The target is a bacterial DUF433 domain-containing protein.

Target sequence: MKVTDWKERISIDPNVCHGKPCIKGTRIWVSLIVDNLAFGSSEEEIFEAYPSLTREDIRAALAYAAEMARERYVDIPIKQTA

Starting binder: QLFAEFYGMDIDEIADYMEDAAENMKAFLLAALKRIKFLLETGQISEEEFEEMEEELEELKEKFYERYEEVMEEKRRAAQ

This is the structural model for those sequences.
Amino acid sequence: MKVTDWKERISIDPNVCHGKPCIKGTRIWVSLIVDNLAFGSSEEEIFEAYPSLTREDIRAALAYAAEMARERYVDIPIKQTA
Amino acid sequence: QLFAEFYGMDIDEIADYMEDAAENMKAFLLAALKRIKFLLETGQISEEEFEEMEEELEELKEKFYERYEEVMEEKRRAAQ
């Protein structure tokens, strides 16, 4: 599975979820999935709340968050090594 | 507040925002509860504060669904 497969599972569209990143085909915010994982909700608790979500959807939300966290390294010019 | 966020919108826009919130309500409450449990376990809040926060979450949920029902009824009347 390609690294970019997560983009096929997340929608960012002004006409869907008012432009917030959501699991594609749902109104479920990526931010809340990540919040749940960060504060210790299990995948099983998330699937119980949202039976239509898959493990691949959870991975897509995490991959999105990781990409956001990584983006600033692209813009940092250089670092001197002594 | 949720109601303040709807300033300047017509009923169809308000209803759509509320459908987003309604679908996310389970995830929101689950994360919020986990967060306040984490604060309790790490000693950042007391058991009394935890219970107050739990009650505040329940009140928020009840208030949201009360407003949600009002908005959906208003939308139905406007759609005649």

All structures and effects on binding described here come from calculation rather than experiment.

What does Ala21→Gly, in the binder's first helix, do to the starting design?

Prediction: The modelled interface deteriorates sharply. Ala21 has no steady contact with the target, yet the variant cannot be placed reliably. Glycine's flexibility may weaken the helix that carries the binding residues.

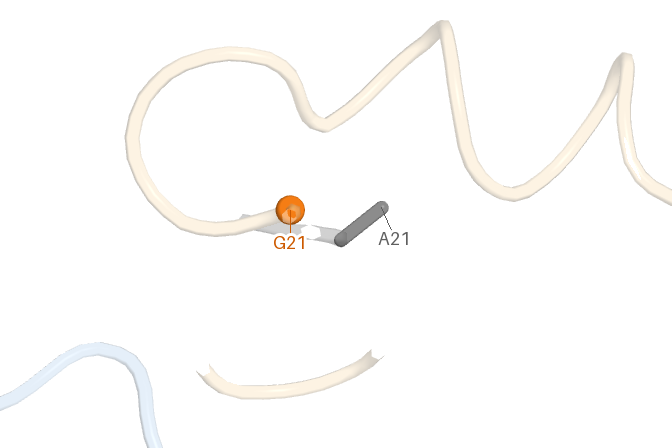
Ala21→Gly laid onto the earlier pose, with the old side chain gray and the new orange; target residues, blue in these close-ups, are too distant to appear. Here and below, any dashes link polar atoms that lie close in one sampled model; the text goes by what most predictions agree on, which may be fewer bonds.

How does Asp20→Trp, in the same helix, fare?

Prediction: It is strongly disfavored by the calculation. Asp20 hydrogen-bonds to the target's His18 and forms a salt bridge with its Arg27. Tryptophan lies against both, plus the target's Cys17 and Trp29, but replaces neither bond, and the binder's Asp16 and Glu19 also lose contacts. Charge pairing seems to matter more here than surface covered.

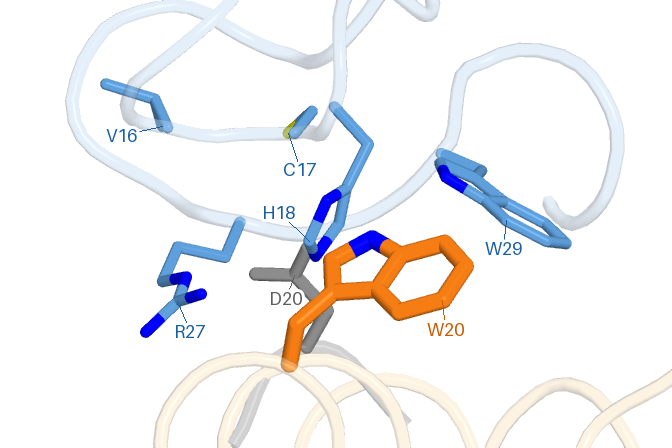
Asp20→Trp beside the target's Cys17, His18, Arg27 and Trp29.

What follows from Met25→Ala, further along the helix?

Prediction: The calculation heavily disfavors it. Met25 only grazes the target's Tyr50, too little to explain why the variant has no dependable pose. The long side chain may support the binder's own fold.

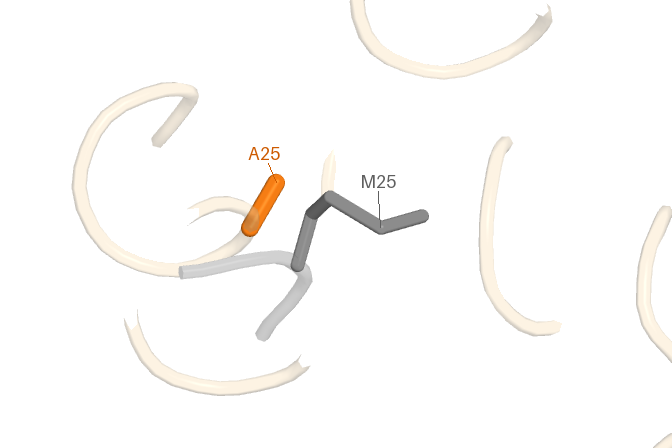
Met25→Ala, with no target residue near enough to draw.

What is the effect of Asp16→Gln, earlier in the helix?

Prediction: The modelled interface deteriorates. Asp16 hydrogen-bonds to the target's His18 and holds its Arg27 through a salt bridge and a backbone hydrogen bond. Neutral glutamine merely rests against His18, suggesting that the short, acidic side chain suits this site.

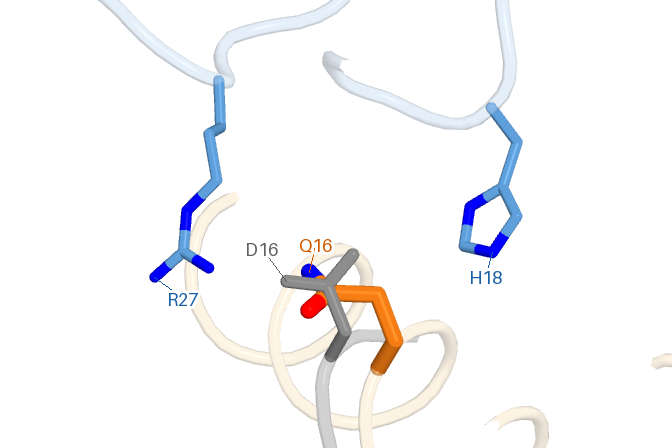
Asp16→Gln with the target's His18 and Arg27.

How do Tyr17→Ser and Lys34→Phe, far apart on the helix, perform together?

Prediction: The pair is strongly disfavored in the model, and its placement is uncertain. Tyr17 rests on the target's His18, while Lys34 lies along its Phe39, Gly40 and Ser41 and pairs with its Glu45. The variant removes both a ring and a charge, and either loss could be responsible.

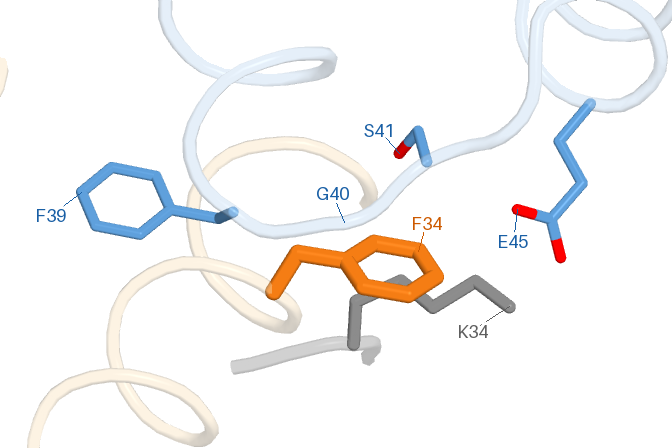
Lys34→Phe with the target's Phe39, Gly40, Ser41 and Glu45.

What happens when Tyr17→Asn accompanies the mid-helix substitution Asn24→Ile?

Prediction: The modelled interface deteriorates badly, with no reliable pose. Asn24 nestles against the target's Ile28, Trp29 and Leu32 and hydrogen-bonds to the backbone of its Arg27 and Trp29. Isoleucine's side chain cannot form those bonds, though the change at 17 may contribute too.

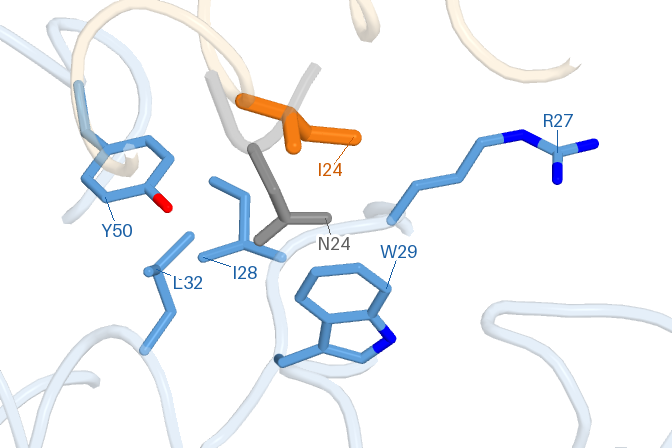
Asn24→Ile with the target's Arg27, Ile28, Trp29, Leu32 and Tyr50.

What does Glu19→Ile do in the first helix?

Prediction: The modelled interface holds about level. Both residues lean on the target's Arg27, so the charge at 19 appears dispensable. The binder's Asp16 loses its backbone hydrogen bond to Arg27 at no evident cost. The starting design remains the best design so far.

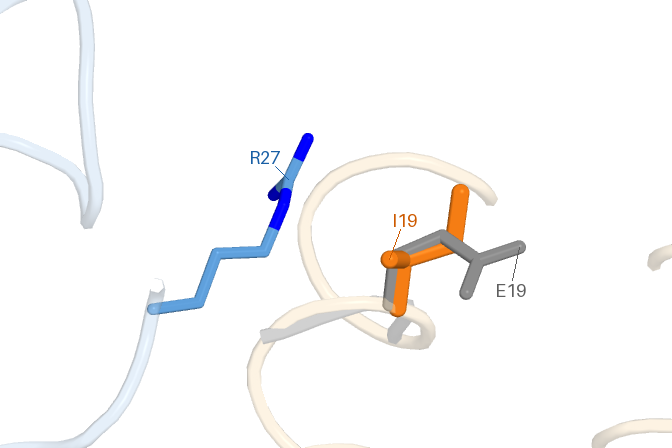
Glu19→Ile next to the target's Arg27.

How does the calculation treat Asn24→Leu with Phe28→Ile, one turn along?

Prediction: It strongly disfavors them and finds no convincing pose. Leucine resembles asparagine in shape but lacks the amide that bonds to the target's backbone. The binder's Phe28 only brushes the target's Leu32, but could matter to the fold, so the effects cannot be separated.

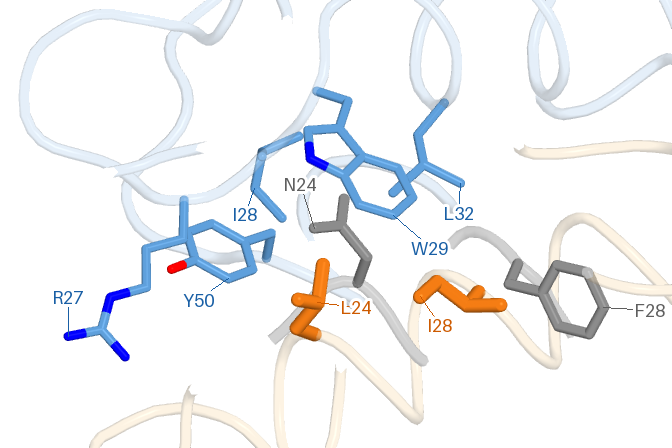
Asn24→Leu and Phe28→Ile with the target's Arg27, Ile28, Trp29, Leu32 and Tyr50.

What comes of Lys34→Leu with Phe38→Lys, late in the helix?

Prediction: The modelled interface deteriorates greatly. Leu34 loses the salt bridge and hardly reaches the target's Ser41 and Glu45. Lys38 hydrogen-bonds to the backbone of the target's Gly40, where Phe38 had no steady contact, but the binder's Leu30 and Ala31 lose contacts with the target's Asn36. The new lysine apparently cannot stand in for the old one.

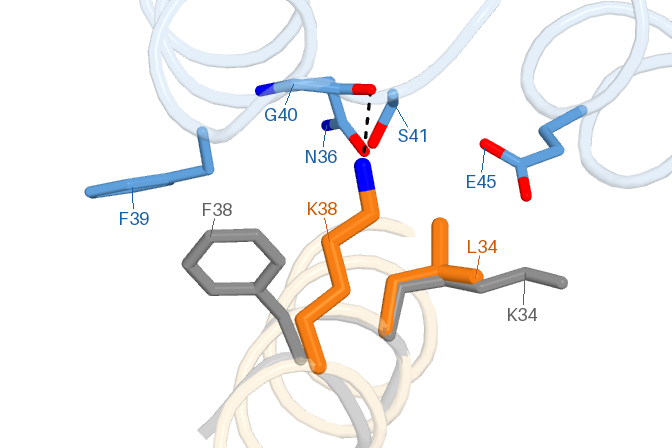
Lys34→Leu and Phe38→Lys, with the old binder laid onto the new pose, near the target's Asn36, Phe39, Gly40, Ser41 and Glu45.

How does Asn24→Tyr fare on its own?

Prediction: It is heavily disfavored by the calculation and cannot be placed with confidence. This variant isolates position 24. Tyrosine can hydrogen-bond, but its large ring probably cannot fit where asparagine's compact amide meets the target's backbone.

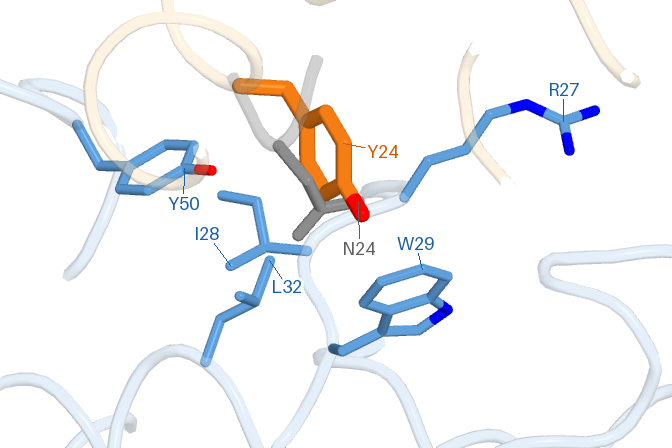
Asn24→Tyr with the target's Arg27, Ile28, Trp29, Leu32 and Tyr50.

And what about Asn24→Phe with Lys34→Asn?

Prediction: The modelled interface deteriorates steeply, leaving no trustworthy pose. Phenylalanine cannot supply the side-chain hydrogen bonds at 24, and neutral Asn34 cannot form a salt bridge with the target's Glu45. Either change might suffice.

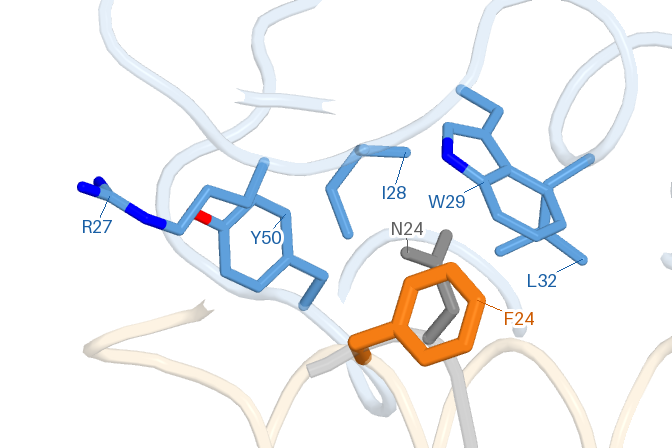
Asn24→Phe with the target's Arg27, Ile28, Trp29, Leu32 and Tyr50.

What results from pairing Tyr17→Phe with Leu30→Phe, both in the first helix?

Prediction: The calculation strongly disfavors the pair and settles on no firm pose. Position 17, beside the target's His18, loses only a hydroxyl. Leu30 fits against the target's Asn36, Ser41 and Glu45, where a rigid ring may be awkward, but this variant cannot apportion the effect.

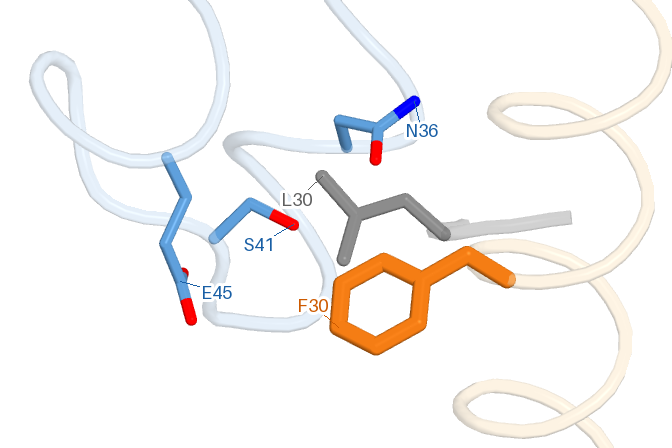
Leu30→Phe with the target's Asn36, Ser41 and Glu45.

How does Tyr17→His perform with the mid-helix substitution Lys26→Gly?

Prediction: The modelled interface improves. His17 keeps a ring against the target's His18 and adds a hydrogen bond to it. Lys26 lay on the target's Ala49 and Tyr50, whereas glycine only skims Ala49. Tyr50 trades hydrogen bonds with the backbone of the binder's Glu23 and Ala27 for one with its Asn24, and the binder's Lys34 leaves the target's Gly40. Neither substitution can be credited alone, and both carry forward in the best design so far.

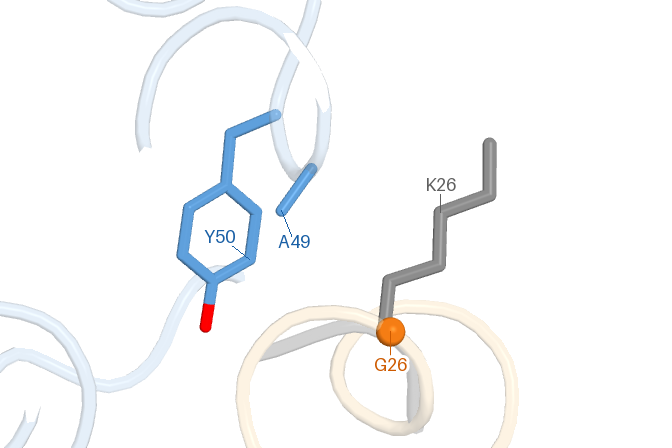
Lys26→Gly with the target's Ala49 and Tyr50.

What does Ala27→Leu, next along the helix, do to this design?

Prediction: It is favored by the calculation. Alanine touches the target's Leu32 and Tyr50; leucine also reaches its Ile28, Ile46 and Ala49 and keeps the backbone hydrogen bond to its Asn36. The larger side chain probably fills this hydrophobic pocket better. The binder's Glu23 gains hydrogen bonds to the target's Arg27 backbone and Tyr50, while Asn24 loses its bond to Tyr50. Leu27 joins the best design so far.

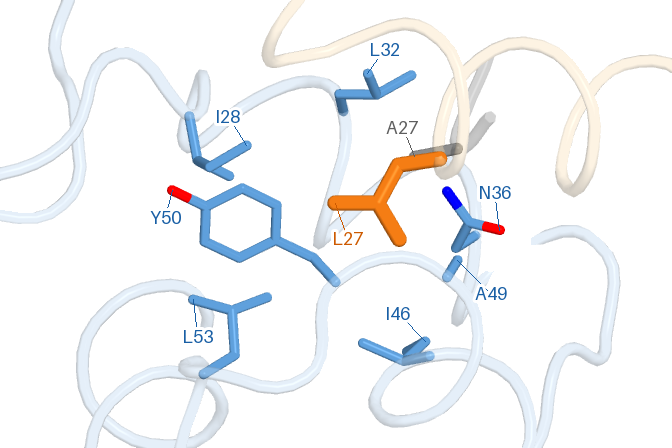
Ala27→Leu among the target's Ile28, Leu32, Asn36, Ile46, Ala49, Tyr50 and Leu53.

What is the effect of the mid-helix substitution Ala22→Ser?

Prediction: The modelled interface deteriorates markedly. Neither residue has steady contact with the target, but the binder's Asp16 loses its bonds to the target's His18 and Arg27, while Glu19 gains a salt bridge to Arg27. Serine, a poorer helix former, may act indirectly by unsettling this stretch.

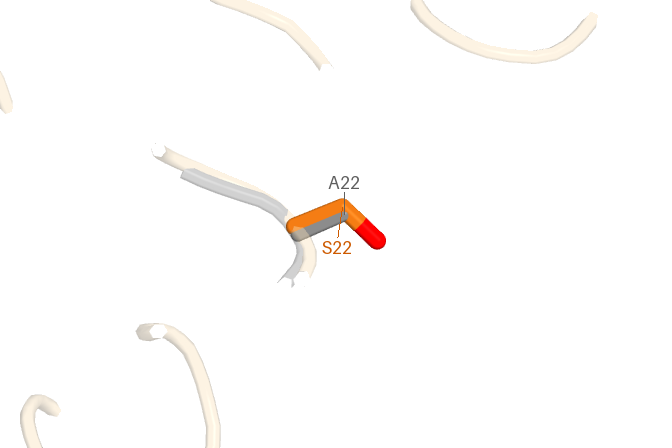
Ala22→Ser, with no target residue close enough to show.

How do Glu19→Leu and Phe28→Tyr fare together?

Prediction: The calculation is essentially indifferent, and neither is kept. Leu19 leans on the target's Arg27 as glutamate did, and Tyr28, like phenylalanine, just brushes the target's Leu32. Both positions seem to allow some variation.

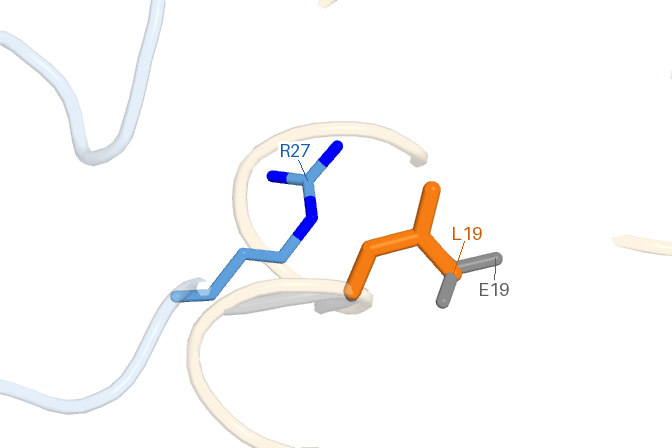
Glu19→Leu beside the target's Arg27.

What does Phe38→Met do, late in the first helix?

Prediction: The modelled interface is about as good as before. Methionine reaches the target's Phe39, where phenylalanine made no steady contact, but this brings no clear benefit and is not carried forward.

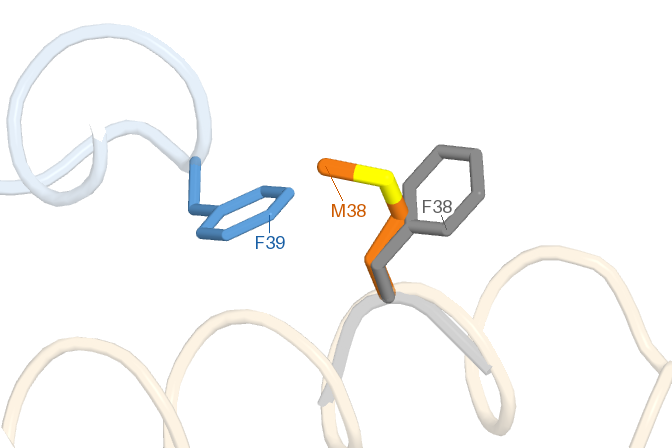
Phe38→Met beside the target's Phe39.

How does Leu30→Phe fare alone in the best design so far?

Prediction: It is strongly disfavored by the calculation. Leucine now sits against the target's Asn36, Ser41, Glu45 and Ile46. Phenylalanine keeps only Glu45 and adds Ala49, while the binder's Leu27 loses contact with the target's Tyr50. The ring seems to fit poorly and disturb the neighboring pocket.

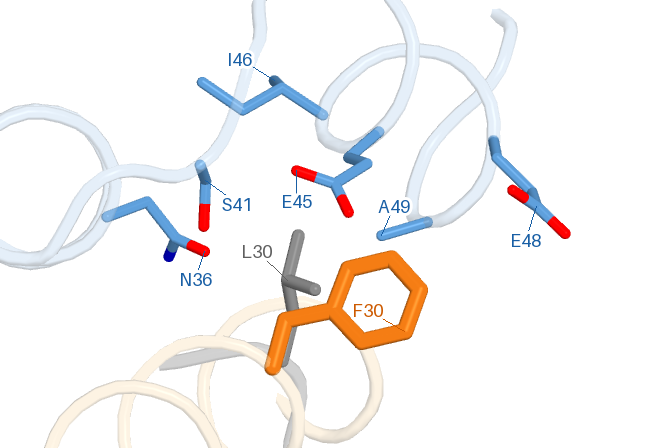
Leu30→Phe with the target's Asn36, Ser41, Glu45, Ile46, Glu48 and Ala49.

What follows from Ala4→Val, in a loop near the binder's N-terminus?

Prediction: The modelled interface is effectively unchanged. Neither side chain has steady contact with the target, and alanine stays.

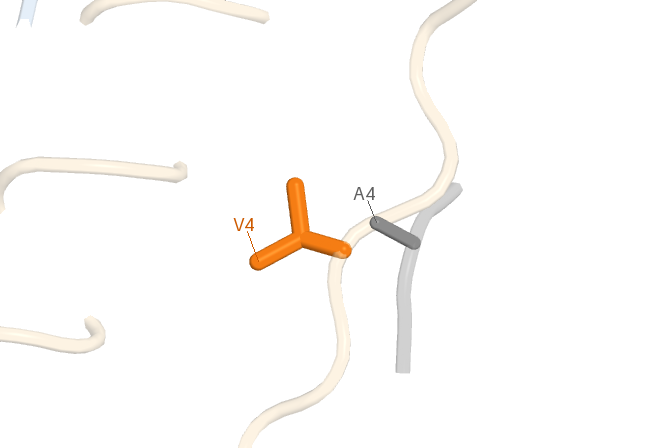
Ala4→Val, with no target residue in drawing range.

The best design overall carries Tyr17→His, Lys26→Gly and Ala27→Leu. The calculation favors it over the start and models its interface with confidence.

Final binder: QLFAEFYGMDIDEIADHMEDAAENMGLFLLAALKRIKFLLETGQISEEEFEEMEEELEELKEKFYERYEEVMEEKRRAAQ

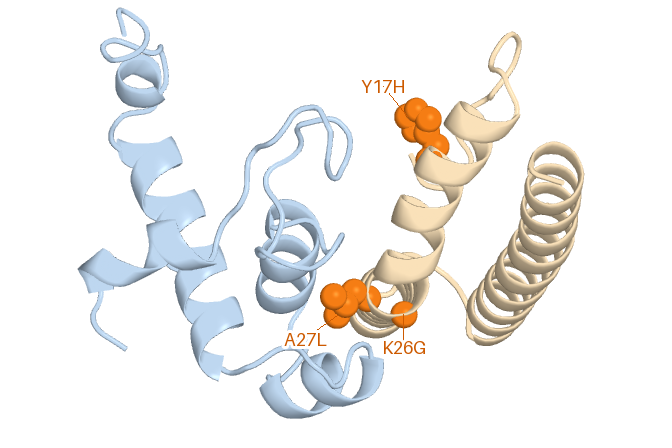
The final complex, with the target pale blue, the binder pale orange and the side chains that differ from the start as orange spheres.

Against this target, the predictions favor a helix with hydrophobic packing flanked by polar anchors. Acidic Asp16 and Asp20 engage the target's His18 and Arg27. His17 adds a hydrogen bond to His18, although its benefit is seen only together with Gly26. Position 24 favors asparagine's small amide against the target's backbone, with the binder's Glu23 bonding alongside. Leu27 fills the pocket formed by the target's Ile28, Leu32, Ile46, Ala49 and Tyr50, and Leu30 packs beside it. Lys34 supplies a positive charge for the target's Glu45, though it is only ever replaced alongside another substitution.

The predictions argue against losing those charges, against large or hydrophobic replacements at 24, and against phenylalanine at 30. They also favor keeping Ala21, Ala22 and Met25, which matter despite having little or no contact with the target. Positions 4, 19 and 38 tolerate some change, but without a computed gain.